The target is a bacterial dienelactone hydrolase domain-containing protein.

Target sequence: MDYSLDTEHDILITDNAVSLSGFLYLPHDPLGLILFVHGSGSSRFSSRNHFVAQGLNKSRLATLLFDLLMPQEEAIDLHTREFRFNIQLLAQRLIIATNWCLNNFNLPMGYFGASTGAAAALIASTQSEQIKAVVSRGGRPDLANEFLPRVKAPTLLIVGGNDTLVISLNEEALSKMKCIKQLEIVPEATHLFEEADTLNQAALFAKNWFVRHLTSESSQTLYKEKT

Starting minibinder sequence: SEMEKQAGYPRGSGERALRDAEPFVSGDEKLRILVDELKSLLRQTAEAMAAGDYRRAAELILQAWDATAQVQDQVLLLRKARQ

The predicted pose of the binder on its target:
């Protein structure tokens, strides 16, 4: 399938009985493709994810915002909350979307996860070497548990400075990780990054991380030379 | 507001999907369910605090923060779709 550049597309990601709706945007001369892994109870319509994605699009990063749940699953989850906390399920849905992207594009890829989506992103990243970077915003990387030491992709954890419970959880997760890793604190930001310019600051940290790690060939070159 | 300044929306055909998306639950009914969920989480948080169960209270308040985000997004979606 050919997708026009500089335009947003409604897409359907299919794998057998699973069909997930998404929004795909391809800027001119893309450096890479960022899959957004939405948080608890969220969807491809997340206003915060669209804000970040549109900032990334200006920096030659293609973006895919998609639903982790099908409409019938979302309807159940609205009452039970069961699927949004099934991190293994969410990770498998992200792998489906990742494989769809691998079949349609030849771009280095990264994950941007929020809340529970950050845990799903970290788990899924252990299963694909095509994932070159992971960014978490206000995330729950602690929910990735035993997968944390297995993460190889360079990982950035972004947390608000006034989000003290989440800072603690992110510091604990960071301590278990063995990859290139960094924690960035956005001053004055709370859990939702609603304060003046705080979500934009998070978006800039994410952009810099993705540009750095999706276009960096030098560390992989040095590794191959050792062998 | 600052929240509205930092809100993004789908472009083009995605903006139309915002206005036309009525899956298994109406947009107004979804908002009511989300608000009821937030109320329930806050009530459970207060109960856990009164019982001295601060670990459970911490988990519940994180869930309440996420639920607040979903209420906000649903309000923004409904406002956008009706303009």
């Amino acid at each position: 399938m050919d997708y026009s550049l500089d335009t947003e597309h409604d897409i359907l990601i299919t794998d057998n009985a699973v069909s997930l709706s998404g929004f795909l945007y391809l800027p001119h001369d893309p450096l890479g493709l960022i899959l957004f892994v939405h948080g608890s109870g969220s969807s491809r319509f997340s206003s915060r994810n669209h804000f970040v994605a549109q900032g990334l699009n200006k920096s030659r990063l293609a973006t895919l915002l998609f639903d982790l749940l099908m409409p019938q699953e979302e309807a159940i989850d609205l009452h039970t909350r069961e699927f949004r906390f099934n991190i293994q399920l969410l990770a498998q849905r992200l792998i489906i979307a990742t494989n769809w992207c691998l079949n349609n594009f030849n771009l280095p890829m990264g994950y941007f996860g929020a809340s529970t989506g950050a845990a799903a992103a970290l788990i899924a990243s252990t299963q694909s070497e095509q994932i070159k970077a992971v960014v978490s915003r206000g995330g729950r990387p602690d929910l990735a548990n035993e997968f944390l030491p297995r993460v190889k992709a360079p990982t950035l954890l972004i947390v608000g400075g006034n989000d003290t419970l989440v800072i603690s959880l992110n510091e604990e997760a960071l301590s278990k990780m063995k990859c290139i890793k960094q924690l960035e604190i956005v001053p004055e930001a709370t859990h939702l990054f609603e304060e003046a310019d705080t979500l934009n600051q998070a978006a800039l940290f994410a952009k810099n991380w993705f540009v750095r790690h999706l276009t960096s060939e030098s560390s992989q070159t040095l590794y191959k030379e050792k062998t | 507001s600052e929240m509205e300044k930092q809100a993004g929306y789908p472009r083009g055909s995605g903006e139309r999907a915002l206005r036309d998306a009525e899956p298994f639950v109406s947009g107004d009914e979804k908002l009511r369910i989300l608000v009821d969920e937030l109320k329930s989480l806050l009530r459970q948080t207060a109960e856990a605090m009164a019982a001295g169960d601060y670990r459970r209270a911490a988990e519940l308040i994180l869930q309440a923060w996420d639920a607040t985000a979903q209420v906000q997004d649903q309000v923004l979606l409904l406002r956008k779709a009706r303009q």

All structures and binding outcomes described here were computed, and none was measured in an experiment.

## Trial 1: p.Gln63Glu

The mutation p.Gln63Glu, in the binder's third helix, left the design ranked about level with the start. Gln63 had hydrogen-bonded to target Arg81 and rested against target Phe85. Glutamate, similar in shape but negatively charged, kept the Phe85 contact and formed a salt bridge with Arg81. Meanwhile, binder Glu59 lost its salt bridge with target Arg140, so the gain and loss may have cancelled. The starting design remained the current lead.

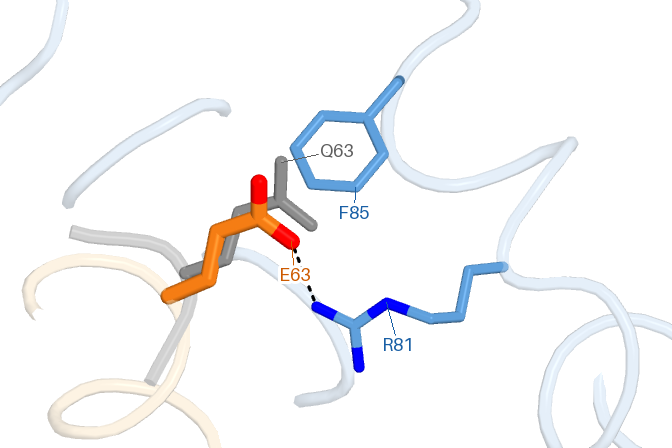
The p.Gln63Glu site with target Arg81 and Phe85, showing the old side chain in gray, the new one in orange and target residues in blue. In every panel, a dashed line is a polar contact in that particular model; only those that persist from model to model count as bonds in the text.

## Trial 2: p.Tyr9Ser and p.Glu37Gln

Combining p.Tyr9Ser in the first helix with p.Glu37Gln in the second made little difference to the ranking. Binder position 9 hydrogen-bonded to target Gln54 through its backbone, and serine preserved that bond, although nearby binder Arg11 stopped packing against target Glu8.

Glu37 had formed salt bridges with target Arg81 and Arg84. The neutral glutamine still lay against Arg81 and hydrogen-bonded both to it and to the backbone of target Leu78, which plausibly compensated for the missing charge. Neither mutation was kept.

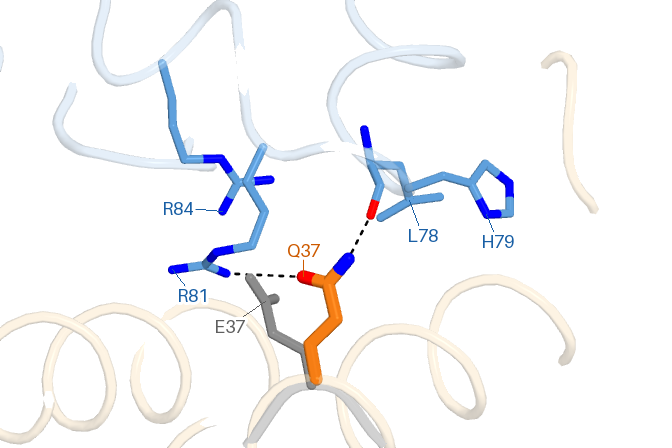
The p.Glu37Gln site with target Leu78, His79, Arg81 and Arg84.

## Trial 3: p.Gln6Met and p.Ala58Ile

With p.Gln6Met in the first helix and p.Ala58Ile in the third, the modelled interaction got stronger. Gln6 had lain against target Phe51, Asp197 and Leu199, hydrogen-bonding to the target backbone between Phe193 and Asn200. Methionine lacks the amide needed for those bonds, and in a changed binding pose it settled on target Leu165. Ile58 packed against the same leucine, which the smaller alanine had only grazed.

Binder Ser13 gained a hydrogen bond to target Glu194, while binder Glu2, Gly8 and Tyr9 gave up contacts with target Ala196, Ser47 and Gln54, respectively. Covering Leu165 with nonpolar side chains probably helped, though this trial could not divide the credit between the mutations. Both were carried forward in the current lead.

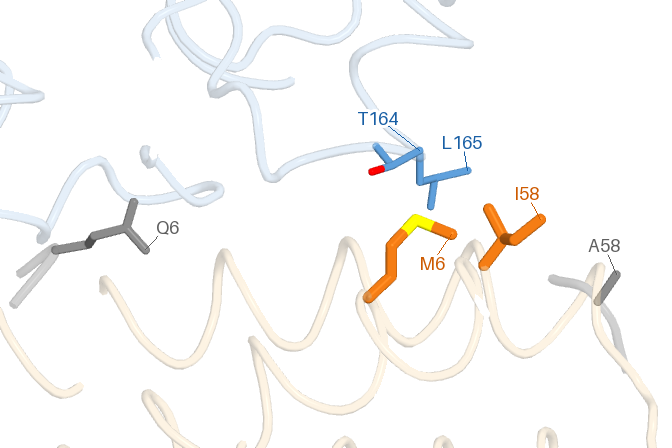
The p.Gln6Met and p.Ala58Ile sites with target Thr164 and Leu165, the old binder superimposed on the new pose.

## Trial 4: p.Tyr9Thr and p.Asp66Ser

The pair p.Tyr9Thr and p.Asp66Ser was computed to be roughly neutral. In the current lead, Tyr9 leaned on target Thr190, whereas the shorter threonine found no lasting partner. In the third helix, Asp66 had packed against target Ser40 and hydrogen-bonded to target Ser115. Ser66 merely brushed Ser40, and binder Gln70 lost its hydrogen bond to that residue's backbone. These contacts apparently contributed little, perhaps because polar groups must give up bonds to water to form them. The current lead was retained.

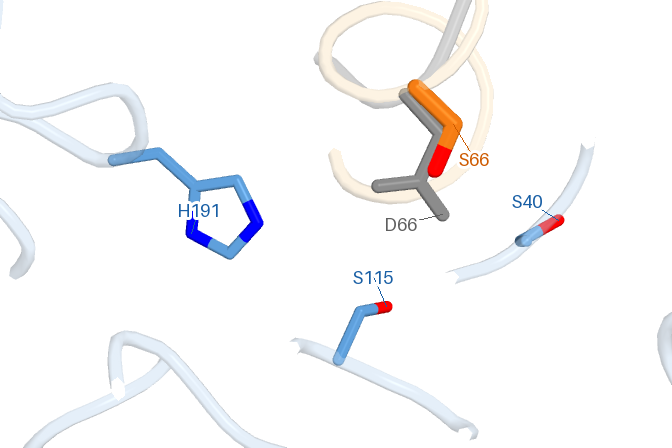
The p.Asp66Ser site with target Ser40, Ser115 and His191.

## Trial 5: p.Ser26Asp and p.Gln44Arg

A design carrying p.Ser26Asp in the first helix and p.Gln44Arg in the second ranked lower than the current lead. Neither position engaged the target consistently before or after, so local contacts did not explain the result. The binder nevertheless moved. Met6 met target Phe51 and Leu199, and Gly8 regained its backbone bond to target Ser47, echoing the starting arrangement. Binder Ser13 lost its bond to target Glu194, and binder Leu62 left target Leu165. Both mutations were discarded.

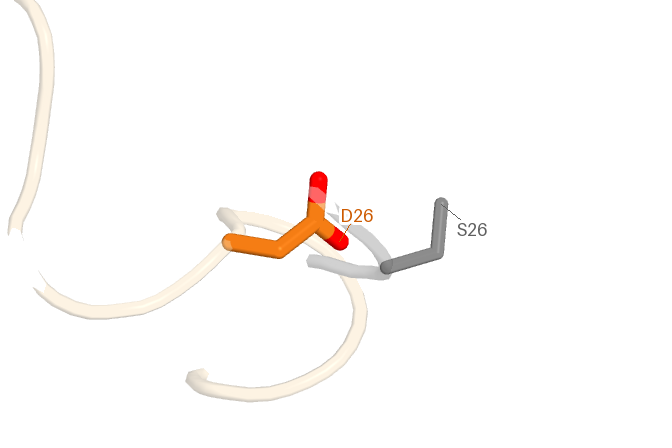
The p.Ser26Asp site, with the old binder superimposed on the new pose and no target residue near enough to draw.

## Trial 6: p.Glu59Lys and p.Gln63Glu

Together, the third-helix mutations p.Glu59Lys and p.Gln63Glu were computed to be strongly unfavorable. Glu59 had been in marginal contact with target Arg140, and lysine held no stable contact at all. Glu63 again replaced a hydrogen bond to target Arg81 with a salt bridge while staying against target Phe85.

The binder repositioned, losing the bond from Ser13 to target Glu194 as Gly8, Tyr9 and Pro10 returned to target Ser47, Gln54 and Phe45. Repulsion between Lys59 and Arg140 was conceivable, but the paired change could not establish which mutation was responsible. Neither was kept.

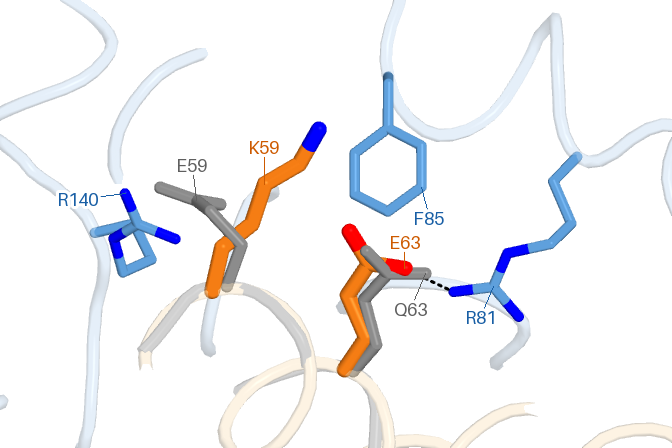
The p.Gln63Glu and p.Glu59Lys sites with target Arg81, Phe85 and Arg140.

## Trial 7: p.Glu59Leu and p.Leu76Lys

The ranking held about steady with p.Glu59Leu and p.Leu76Lys, both in the third helix. Leu59 gave up glutamate's faint contact with target Arg140. Lys76 lay along target Ser47 and hydrogen-bonded to it, where leucine had scarcely reached. Losses elsewhere may have offset that gain: binder Leu62 and Gln63 came away from target Arg140 and Phe85, and binder Asp66 lost its bond to target Ser115. The current lead did not change.

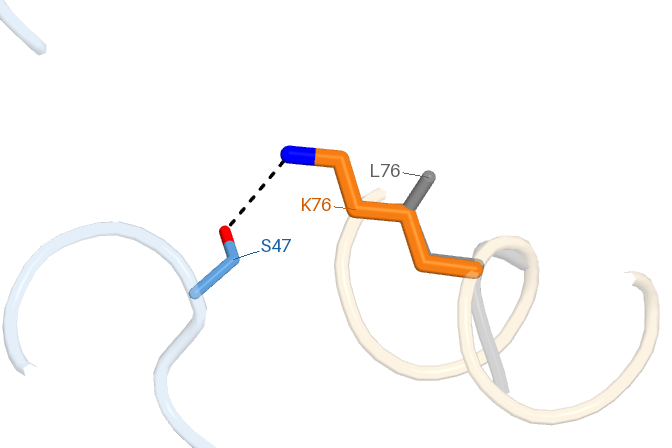
The p.Leu76Lys site with target Ser47.

## Trial 8: p.Leu34Ile and p.Ala69Pro

After p.Leu34Ile in the second helix and p.Ala69Pro in the third, the modelled interaction got much weaker. Leu34 had packed against target Leu78, which the differently branched isoleucine only skimmed. Pro69 kept alanine's contact with target Leu192 and also reached target Arg48.

The pose changed, however, and binder Ser13, Leu62 and Trp65 lost contacts with target Glu194, Arg140 and Leu192, respectively. Proline cannot donate the backbone hydrogen bond that a helix relies on, so distortion of the third helix was a plausible cause, although neither mutation was tested alone. Both were dropped.

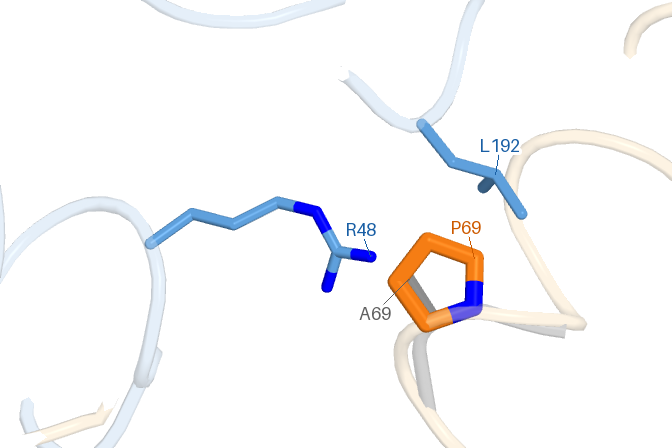
The p.Ala69Pro site with target Arg48 and Leu192.

## Trial 9: p.Met6Gln

The reversion p.Met6Gln, which left Ile58 in place, ranked worse than the current lead. Binder position 6 left target Leu165 and returned to target Phe51 and Leu199, hydrogen-bonding to the backbone of Glu195 and Leu199. As the binder moved, Pro10 and Phe24 recovered some starting contacts, and Ser13 lost its bond to target Glu194.

This single change showed that methionine itself mattered in this background, probably by favoring the pose with the first helix against Leu165. Glutamine's hydrogen bonds did not make up the difference, and Met6 stayed.

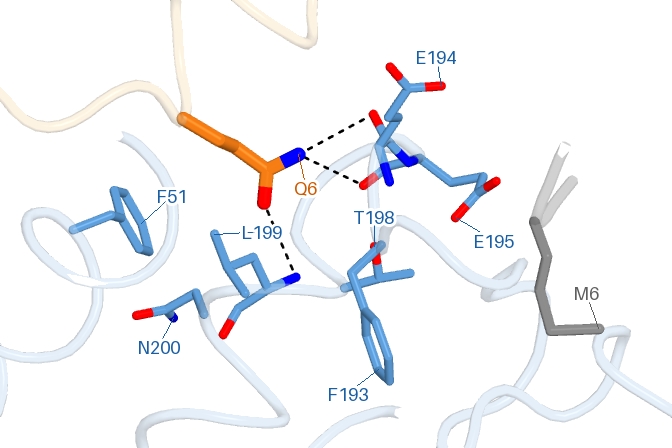
The p.Met6Gln site with target Phe51, Phe193, Glu194, Glu195, Thr198, Leu199 and Asn200, the old binder superimposed on the new pose.

## Trial 10: p.Gln63Glu

Applied alone to the current lead, p.Gln63Glu ranked far lower. As before, the hydrogen bond to target Arg81 became a salt bridge and the contact with target Phe85 persisted. The binder moved, separating Ser13 from target Glu194 and Thr68 from target Leu192, while Phe24 met target Pro71 and Gln72 and Asp66 bonded to target His191.

Glu63 was therefore enough to produce a large drop like that in trial 6. It had been neutral in the starting design with the same local contacts, which suggested that its cost depended on the pose adopted with Met6 and Ile58. Gln63 was retained.

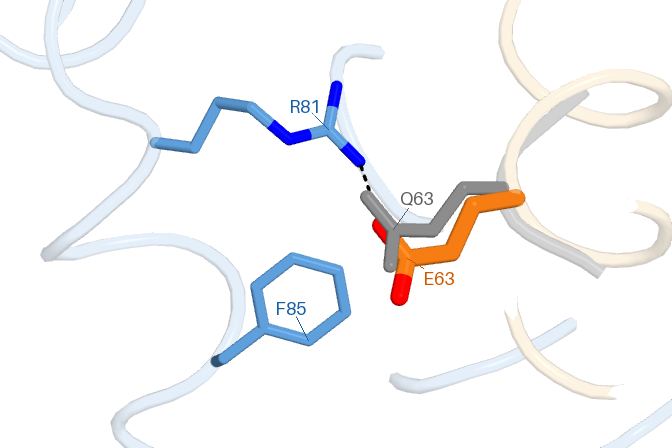
The p.Gln63Glu site with target Arg81 and Phe85.

## Trial 11: p.Pro10Val

The first-helix mutation p.Pro10Val was computed to be favorable. Neither proline nor valine made a persistent target contact here, so the effect was presumably indirect. Valine restores a backbone amide hydrogen and removes the constraint of the proline ring, which may have let the helix settle better.

Binder Met6 gained a contact with target Asp163, and binder Ile61 reached target Leu165. Binder Leu62 withdrew from Leu165 and Arg140, and Gln63 from target Phe85. Val10 joined Met6 and Ile58 in the current lead.

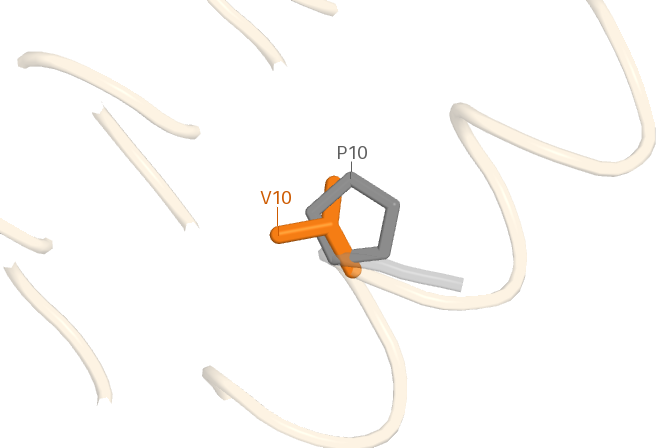
The p.Pro10Val site, with no target residue near enough to draw.

## Trial 12: p.Trp65Tyr

With p.Trp65Tyr in the third helix, the modelled interaction was essentially unchanged. Tryptophan had spanned target loop residues Thr190, His191 and Leu192. The smaller tyrosine covered His191 and Leu192, and binder Leu62 regained its contact with target Arg140. A single aromatic ring seemed sufficient but offered no advantage, so Trp65 remained.

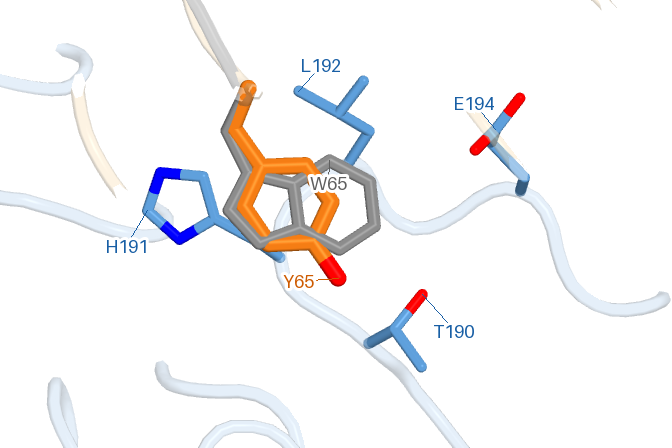
The p.Trp65Tyr site with target Thr190, His191, Leu192 and Glu194.

## Trial 13: p.Tyr9Leu and p.Glu37Trp

The combination of p.Tyr9Leu and p.Glu37Trp ranked alongside the current lead. Tyr9 had touched target Asn162 and Thr190, and leucine kept only Thr190. Trp37 replaced the salt bridge to target Arg81 with packing, which suits an aromatic ring beside arginine, while binder Gln63 lost its hydrogen bond to Arg81. As in trial 2, a negative charge at position 37 appeared dispensable. Neither mutation was adopted.

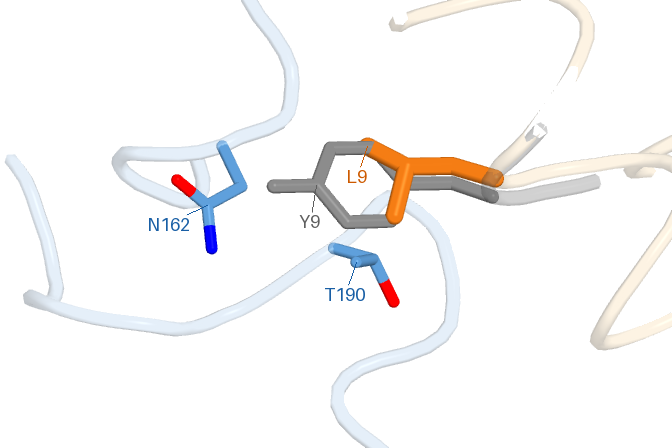
The p.Tyr9Leu site with target Asn162 and Thr190.

## Trial 14: p.Glu2Gln and p.Trp65Phe

No clear change in rank followed p.Glu2Gln and p.Trp65Phe. Near the start of the first helix, Gln2 rested on target Thr164, which glutamate had only brushed. Phe65, like tyrosine, held target His191 and Leu192 but not Thr190, again suggesting that a smaller ring could serve. Binder Ile61 and Ala69 lost their contacts with target Leu165 and Leu192. The current lead stood.

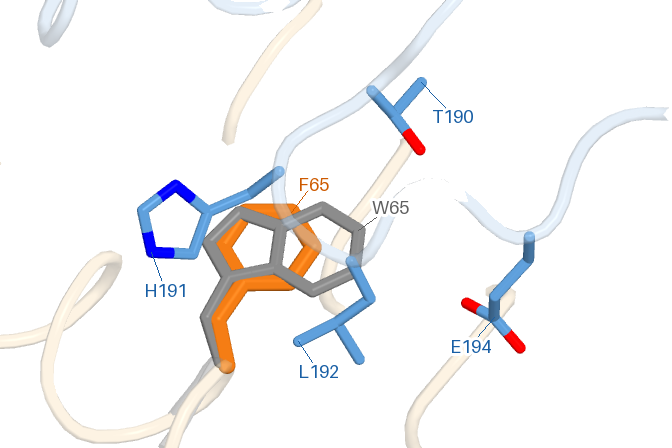
The p.Trp65Phe site with target Thr190, His191, Leu192 and Glu194.

## Trial 15: p.Tyr9Phe

Removing a hydroxyl group with p.Tyr9Phe was computed to be about neutral. Phenylalanine kept tyrosine's contacts with target Asn162 and Thr190, implying that the hydroxyl added little. Binder Met6 lost its contact with target Asp163 at no evident cost. The mutation was not carried forward.

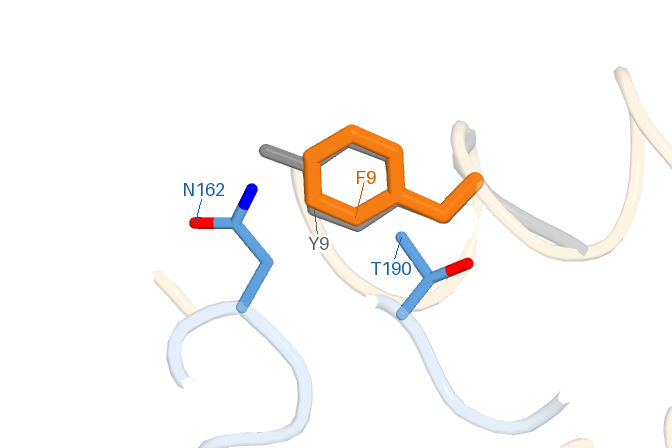
The p.Tyr9Phe site with target Asn162 and Thr190.

The best design overall came from trial 11 and carried p.Gln6Met, p.Pro10Val and p.Ala58Ile. It ranked far higher than the start, and its interface was predicted with confidence.

Final sequence: SEMEKMAGYVRGSGERALRDAEPFVSGDEKLRILVDELKSLLRQTAEAMAAGDYRRAIELILQAWDATAQVQDQVLLLRKARQ

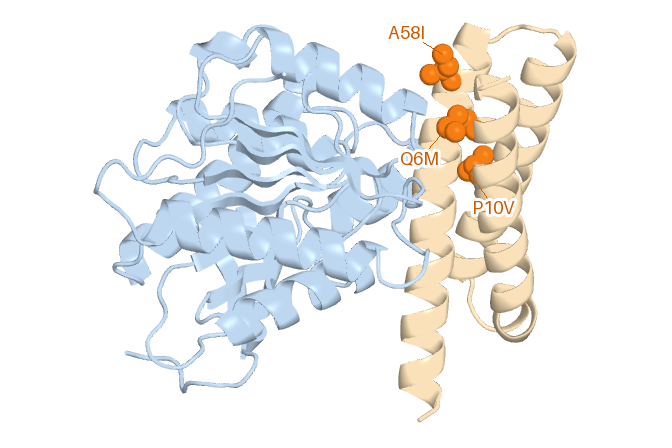
The whole final complex, with the target in pale blue, the binder in pale orange and side chains that differ from the start as orange spheres.

For this target, the predictions favored nonpolar side chains around target Leu165, supplied by binder Met3, Met6, Ile58 and Ile61. Of these, only Met6 was tested alone. They also favored valine over proline at binder position 10, and a pose in which binder Ser13 hydrogen-bonded to target Glu194. Every trial that ranked lower lost that bond, though it may have marked the preferred pose without causing it.

Along the third helix, all the aromatic residues tried at position 65 suited target His191 and Leu192, while polar Gln72 bonded to target Arg48 and Glu194, and Asp73 to target Ser47. In the second helix, nonpolar Ile33 and Leu34 covered target Leu78, and Lys30 paired with target Glu74. Binder positions 9 and 37 tolerated varied side chains.

The predictions argued against glutamate at position 63 once Met6 and Ile58 were present, despite its salt bridge. They also disfavored p.Ala69Pro with p.Leu34Ile, and p.Ser26Asp with p.Gln44Arg, although the blame within each pair remained unresolved.